Researcher: The target is an SCP2 domain-containing protein from Alphaproteobacteria, with this sequence: MPSTEILDALNADPSVQRRLRFANCVFRIETGGDCWLLALQGGKVAPAPADAAADVTIRIAPEAWAAFQQPVPPPGCHDIYAMAETGRADVSGDFLTLFRYSYVLKDILQQLATGRMFG

The starting binder is a nanobody, numbered sequentially rather than by an antibody scheme: EVQLVESGGGVVQPGGSLRLSCAASGSISSDDLRAWYRQAPGKQRELVALIFSSGMADSADSVKGRFTISRVNAKDTVYLQMNSLRPEDTALYYCYMLQHPDDELPEYWGQGTLVTVSS

This is the structural model for those sequences.
Amino acid sequence: MPSTEILDALNADPSVQRRLRFANCVFRIETGGDCWLLALQGGKVAPAPADAAADVTIRIAPEAWAAFQQPVPPPGCHDIYAMAETGRADVSGDFLTLFRYSYVLKDILQQLATGRMFG
Amino acid sequence: EVQLVESGGGVVQPGGSLRLSCAASGSISSDDLRAWYRQAPGKQRELVALIFSSGMADSADSVKGRFTISRVNAKDTVYLQMNSLRPEDTALYYCYMLQHPDDELPEYWGQGTLVTVSS
């Protein structure tokens, strides 16, 4: 379960609000033994109900997830596309939705994983 | 502004092959998504295949193994190689571009190129 404190901070960020304002999708993120179900809806990010169907599933190898959490992630582990291209993550589902929200999703995942707020 | 121009459509017998091209011109982002959609008479427009600027690609289940999307970024051109064509592949094929991962950025459609598969 992602931190409620970090989720509240993300949802207060005007940039997140703007980039998610038309969103209506669910991402399933599997990392190092954890599974996060994140609803991106109406300018907010929140945990989705446990039985929600995901539009996009991203399965990240534990070592890649650990590397992604570094202050300056190494090449190949710095974003979702790099991890997928190098076989460190598997992506399935609605790739158009993934593309539309890939930048804000990267920011969300980095903040949730590290506990740091960017900008 | 971006313009998309499709070419390569035509009439082919079942089992045959065609290669569609879509050239983009104008102000093109370095991080875009390109796709092919198709619309048969009396049916809804459907996604056929998509490709990210990185080369990560996916296709609809109905065409997997038969159609391959590819791109040459230096030419701002995407291709759809269509093999083992069937009568149900008969449709107007449109190329599509989402310029940037941001739901505020414009999407673009081509005029369409007709593919007819008949004996």
């Amino acid at each position: 379960m992602p931190s409620t404190e970090i989720l509240d901070a993300l949802n207060a960020d005007p940039s997140v609000q703007r980039r998610l304002r038309f969103a209506n999708c669910v991402f399933r993120i599997e990392t190092g033994g954890d599974c996060w179900l994140l609803a991106l809806q109406g300018g907010k990010v929140a945990p989705a109900p446990a039985d929600a169907a995901a539009d996009v599933t991203i399965r990240i190898a534990p070592e890649a997830w650990a590397a992604f959490q570094q202050p300056v992630p190494p090449p190949g582990c710095h974003d979702i596309y790099a991890m997928a291209e190098t076989g460190r993550a598997d992506v399935s589902g609605d790739f158009l939705t993934l593309f539309r929200y890939s930048y804000v999703l990267k920011d969300i995942l980095q903040q949730l994983a590290t506990g740091r707020m960017f900008g | 502004e971006v313009q998309l121009v499709e070419s390569g459509g035509g009439v082919v017998q079942p089992g045959g092959s065609l290669r569609l091209s879509c050239a983009a011109s104008g102000s093109i982002s370095s991080d875009d998504l390109r796709a092919w959609y198709r619309q048969a008479p009396g049916k809804q427009r459907e996604l056929v295949a998509l490709i990210f600027s990185s080369g990560m690609a996916d296709s609809a289940d109905s065409v997997k193994g038969r159609f391959t999307i590819s791109r040459v970024n230096a030419k701002d051109t995407v291709y759809l190689q269509m093999n083992s064509l069937r009568p149900e592949d008969t449709a107007l094929y449109y190329c599509y571009m989402l310029q940037h991962p941001d739901d505020e950025l414009p999407e673009y459609w081509g005029q369409g190129t007709l593919v007819t598969v008949s004996s």

Where does it sit?

Modeller: On a mostly helical surface. Its CDR2 loop covers target Tyr81 and Phe95, all three CDRs meet target Phe99, and CDR1 and CDR3 reach target Tyr103. Acidic CDR3 residues pair with target Arg18, Arg21 and Arg100. All structures and outcomes here are computed predictions, with no binding measured.

Researcher: What does Asp58Asn in the binder's CDR2 do?

Modeller: It scores above the start and becomes the parent, the design that further replacements build on. Both side chains rest against target Phe95, so the contacts don't explain the gain. A neutral amide may suit that aromatic neighbour better than a charge does.

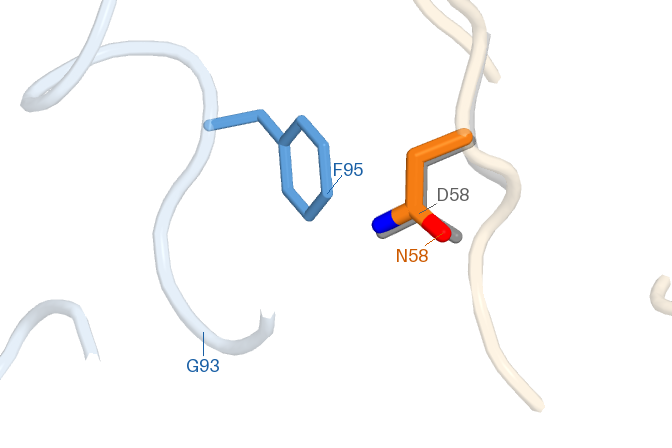
Asp58Asn beside target Gly93 and Phe95, with the old side chain gray, the new one orange and target residues blue. Only one of the repeated predictions is pictured each time, with dashes for its possible hydrogen bonds; only those that persist from model to model count as bonds in the text.

Researcher: And Leu98Gln with Glu104Tyr, in CDR3?

Modeller: That design scores below the parent. Gln98 keeps leucine's contact with target Phe99 but loses target Arg100. Position 104 trades packing against target Phe22 for a hydrogen bond to target Tyr101. Either the polar amide or the lost acid could be responsible.

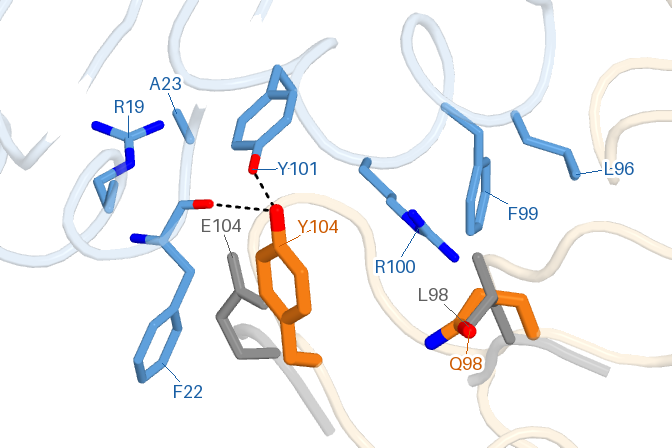
Leu98Gln and Glu104Tyr with target residues including Phe22, Phe99, Arg100 and Tyr101.

Researcher: What about Phe52Leu in CDR2?

Modeller: It scores far below the parent. The binder's ring touches target Tyr81, Phe95 and Phe99, whereas leucine misses Phe95. Binder Asp103 gains a salt bridge to target Arg18, which apparently cannot compensate for a less complete fit among the aromatics.

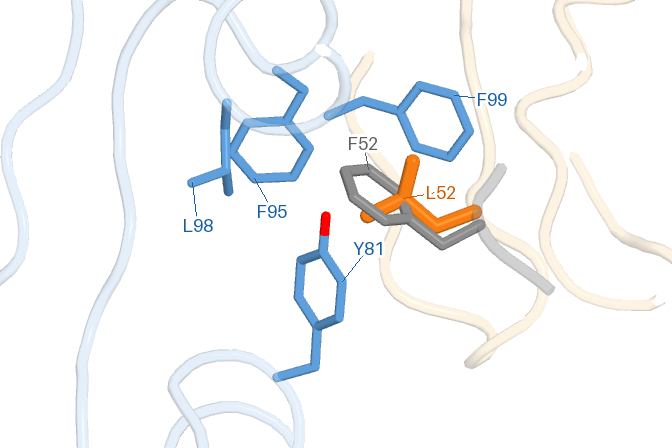
Phe52Leu among target Tyr81, Phe95, Leu98 and Phe99.

Researcher: How does Leu33Tyr in CDR1 fare?

Modeller: About level with the parent, so leucine stays. Tyrosine keeps the contacts with target Leu96 and Phe99 and adds Phe95, while binder Pro101 reaches target Arg100. There seems to be room for a ring, but the extra contact brings no clear benefit.

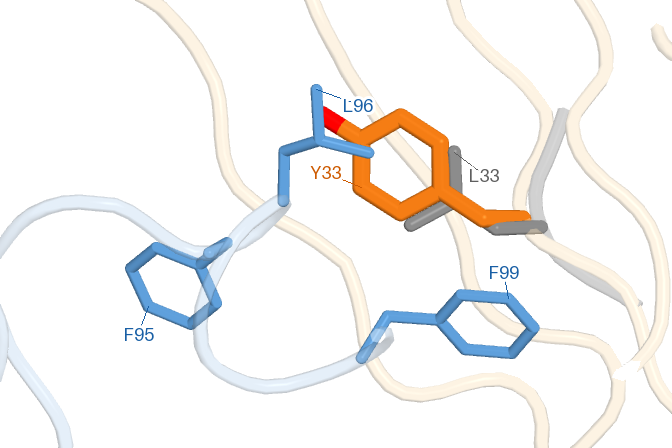
Leu33Tyr with target Phe95, Leu96 and Phe99.

Researcher: Back in CDR2, what about Phe52Gln?

Modeller: It scores below the parent. Like leucine, glutamine keeps target Tyr81 and Phe99 but loses Phe95, and here binder Met56 loses that ring too. Both replacements suggest that reaching target Phe95 matters, though the contacts don't explain why the polar one costs less.

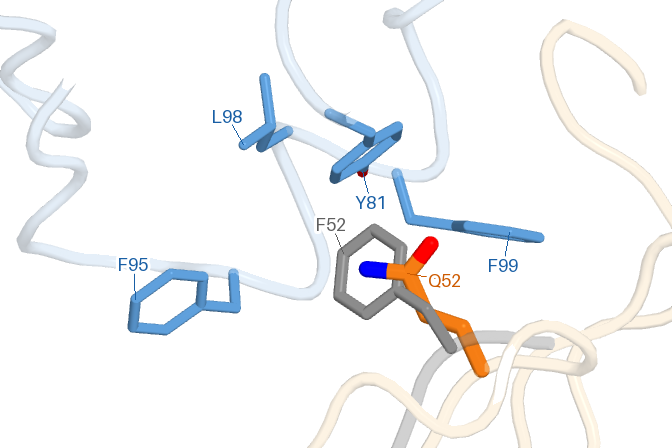
Phe52Gln among target Tyr81, Phe95, Leu98 and Phe99.

Researcher: And Tyr96Lys, at the base of CDR3?

Modeller: This scores below the parent. Tyrosine only grazes target Leu96 and Arg100, while lysine puts a positive charge near that arginine, probably causing repulsion. Farther along the loop, binder His100 gains target Phe99 and binder Asp103 pairs with target Arg18, but binder Pro101 leaves target Phe99 and Tyr103.

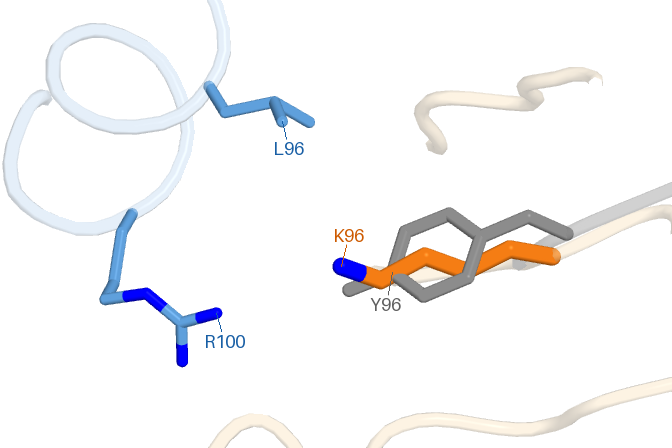
Tyr96Lys beside target Leu96 and Arg100.

Researcher: What happens with Asp32Asn in CDR1 and Leu98Ile in CDR3?

Modeller: The pair scores above the parent, and both are carried forward. Position 32 just brushes target Phe99 either way. Ile98 keeps target Phe99 and Arg100 and adds Leu96, so its branching may fit this patch better, although neither replacement is tested alone.

Elsewhere, binder His100 now packs against target Phe99 and hydrogen-bonds to its backbone, and binder Asp103 bridges to target Arg18. Binder Met56 loses target Tyr81, and binder Pro101 stops packing against target Phe99 and Tyr103.

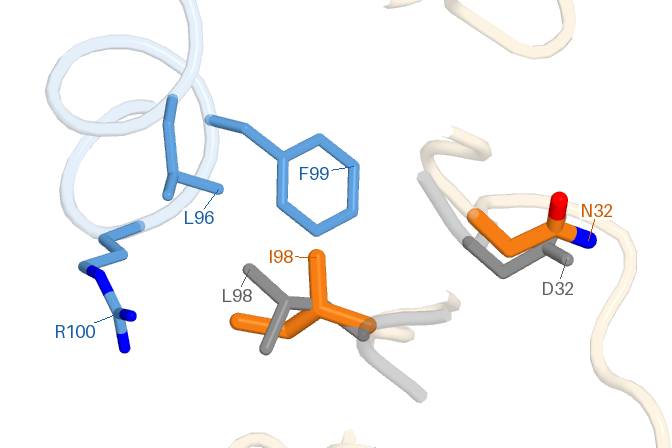
Leu98Ile and Asp32Asn with target Leu96, Phe99 and Arg100.

Researcher: What about Tyr96Ile with Pro101Ile, both in CDR3?

Modeller: They score below the new parent. There, Tyr96 lies against target Leu96 and Pro101 skims target Tyr103, but neither isoleucine holds a steady contact. Losing tyrosine's reach may be the cost, despite new packing by binder Leu50 on target Leu96 and binder Asp103 on target Arg19.

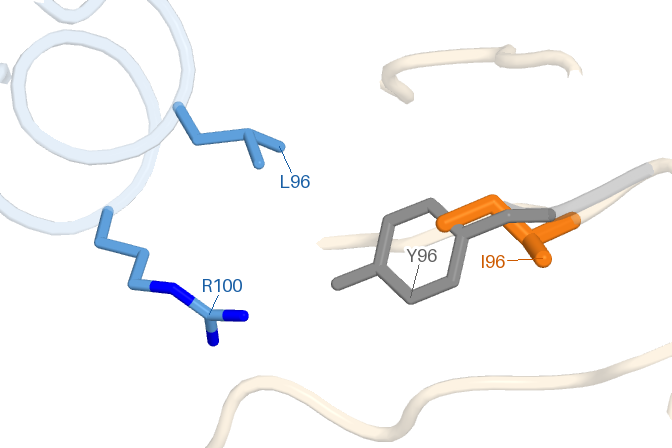
Tyr96Ile beside target Leu96 and Arg100.

Researcher: And Asn32Ile in CDR1 with His100Tyr in CDR3?

Modeller: The design scores far below the parent and cannot be placed reliably on the target. Histidine lies against target Phe99 and Tyr103 and bonds to the Phe99 backbone. The longer tyrosine may not reproduce that geometry, but Ile32 could also contribute.

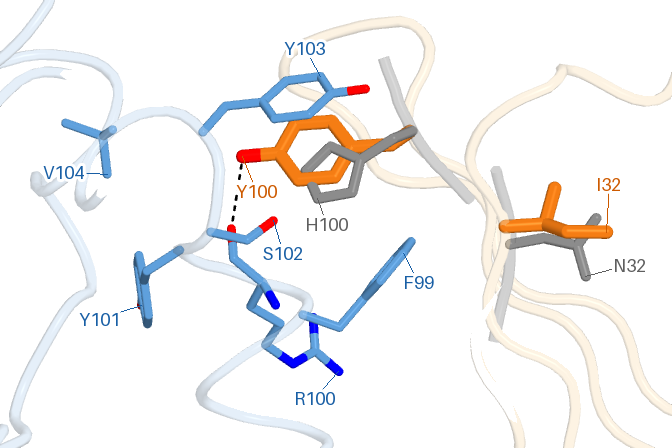
His100Tyr and Asn32Ile with the target stretch from Phe99 to Val104.

Researcher: How do Ile98Val and Leu105Ile in CDR3 compare?

Modeller: Together they score below the parent. Valine, a carbon shorter, keeps target Phe99 but loses Leu96 and Arg100. Position 105 touches target Arg100 either way, and binder Met56 regains target Tyr81. The lost packing at binder position 98 is the likelier cause.

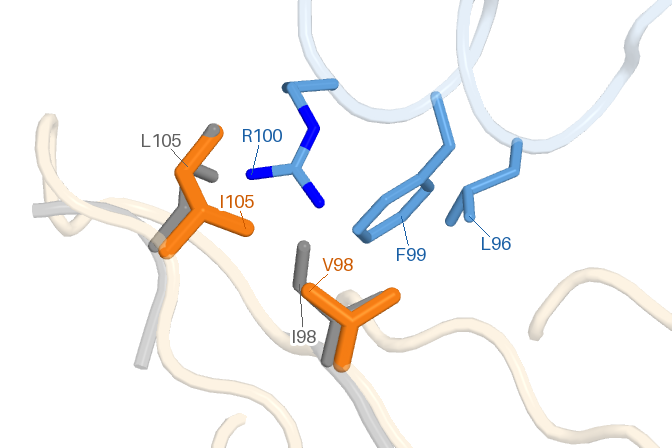
Ile98Val and Leu105Ile with target Leu96, Phe99 and Arg100.

Researcher: What of Asn58Trp in CDR2 with Glu107Asp in CDR3?

Modeller: That combination scores below the parent. Position 58 still meets target Phe95, and position 107 still pairs with target Arg100. However, binder Met56 loses target Phe95, and binder His100 loses its packing and hydrogen bond with target Phe99. In exchange, binder Pro101 regains target Phe99 and Tyr103, and binder Asp102 pairs with target Arg19. The bulkier ring or the shorter acid may be shifting the interface.

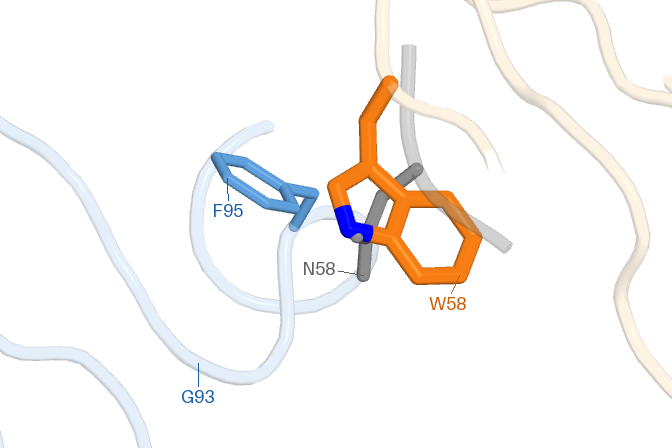
Asn58Trp beside target Gly93 and Phe95.

Researcher: And Leu50Met in CDR2 with Ile98Trp in CDR3?

Modeller: Far below the parent, with no dependable placement from which to read contacts. In the parent, Leu50 touches target Phe95, and Ile98 fits against target Leu96, Phe99 and Arg100. Tryptophan may be too large there, though methionine's share is unknown.

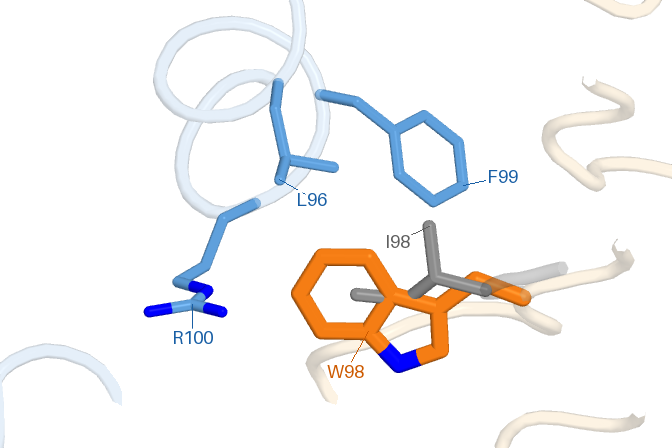
Ile98Trp with target Leu96, Phe99 and Arg100.

Researcher: What do Leu50Gly and Phe52Asn do to CDR2?

Modeller: They put the score far below the parent's and leave the binder's position uncertain. Both original side chains cover target Phe95, and Phe52 also meets target Tyr81 and Phe99. Glycine has no side chain and asparagine is small and polar, so much of that hydrophobic cover presumably disappears.

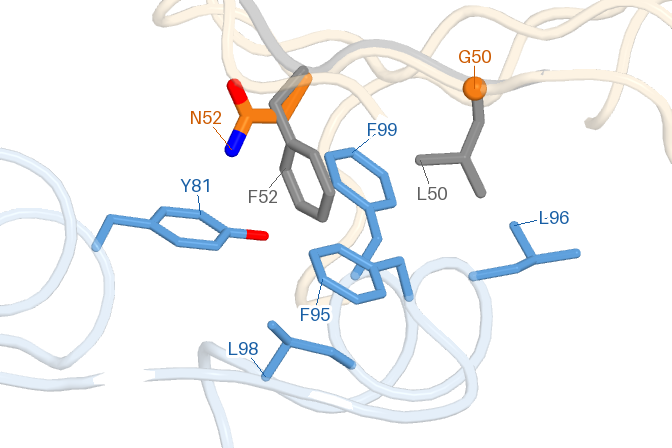
Phe52Asn and Leu50Gly, overlaid on the parent's pose, with target Tyr81, Phe95, Leu96, Leu98 and Phe99.

Researcher: How about Asp31Ser in CDR1?

Modeller: Serine scores below the parent's aspartate. It preserves the hydrogen bond to target Tyr103 but no longer packs against that residue. Even with binder Asp103 adding packing against target Arg18, the hydrogen bond alone seems insufficient.

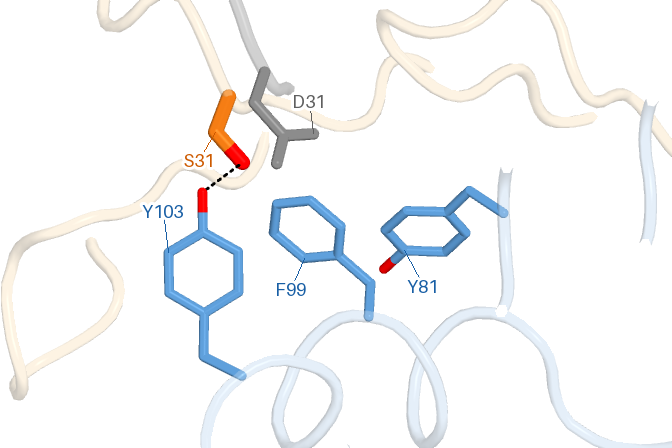
Asp31Ser with target Tyr81, Phe99 and Tyr103.

Researcher: And Asp31Val, together with Leu105Asp in CDR3?

Modeller: This one scores far below the parent, and no trustworthy arrangement emerges. Valine's side chain cannot make aspartate's hydrogen bond to target Tyr103, and Asp105 replaces a leucine that lies against target Arg100. Either loss could matter, and an acid near an arginine need not form a salt bridge.

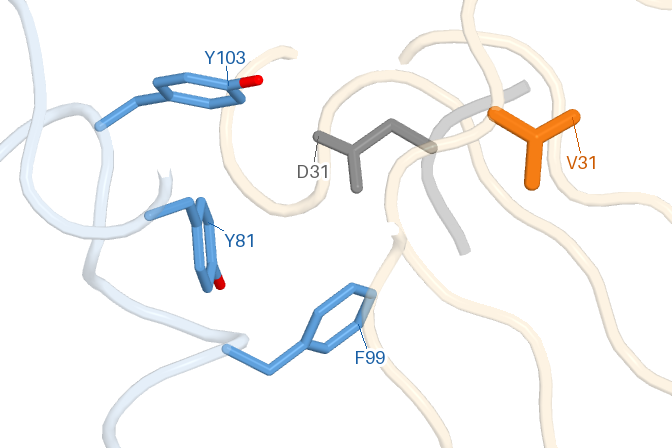
Asp31Val with target Tyr81, Phe99 and Tyr103.

Researcher: What about Ser54Val in CDR2 with Pro101Val in CDR3?

Modeller: The design scores above the parent, and both replacements are kept. Position 54 gives up a hydrogen bond to target Glu85 and only brushes it and target Tyr81. Position 101 goes from skimming target Tyr103 to having no stable contact. Binder Met56 regains target Tyr81, which may help, but the contacts don't clearly explain the gain or single out either valine.

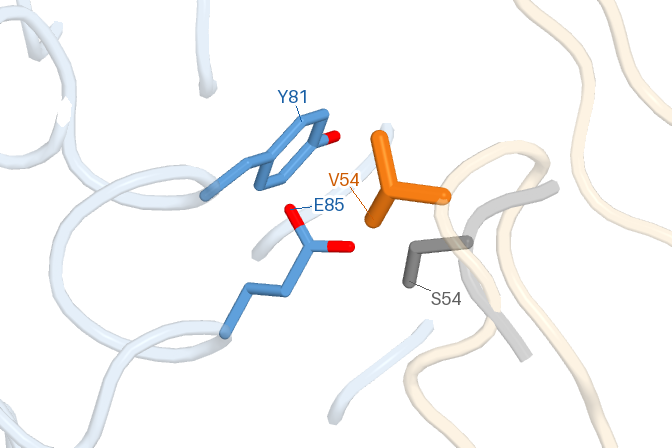
Ser54Val beside target Tyr81 and Glu85.

Researcher: Which design is best overall?

Modeller: That one, carrying Asp32Asn, Ser54Val, Asp58Asn, Leu98Ile and Pro101Val. It scores far above the start, and its interface is predicted with moderate confidence. Its sequence is: EVQLVESGGGVVQPGGSLRLSCAASGSISSDNLRAWYRQAPGKQRELVALIFSVGMANSADSVKGRFTISRVNAKDTVYLQMNSLRPEDTALYYCYMIQHVDDELPEYWGQGTLVTVSS

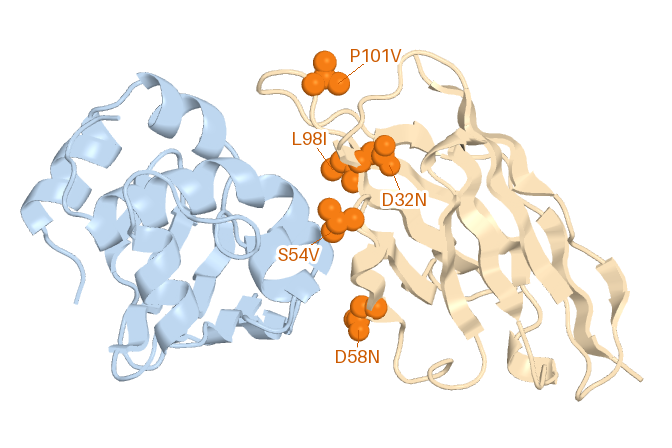
The final complex, with the target pale blue, the binder pale orange and side chains that differ from the start as orange spheres.

Researcher: So what does this target want from a binder?

Modeller: The predictions favor closely fitted hydrophobic cover for target Tyr81, Phe95, Leu96 and Phe99. On the binder, that means an aromatic ring at 52, supported by Leu50, Met56, Tyr96 and leucine or tyrosine at 33. They also favor neutral asparagine at 58 and, judging from paired replacements, a medium-sized hydrophobic residue such as isoleucine at 98.

Around that centre, the favored design bonds binder Asp31 to target Tyr103 and binder His100 to the backbone of target Phe99. Binder Asp103, Glu104 and Glu107 pair with target Arg18, Arg21 and Arg100, respectively.

The predictions argue against removing the ring at binder position 52, shortening Asp31 or placing a positive charge near target Arg100. With less certainty, they also disfavor replacing binder His100, or making binder position 98 polar, smaller or much bulkier.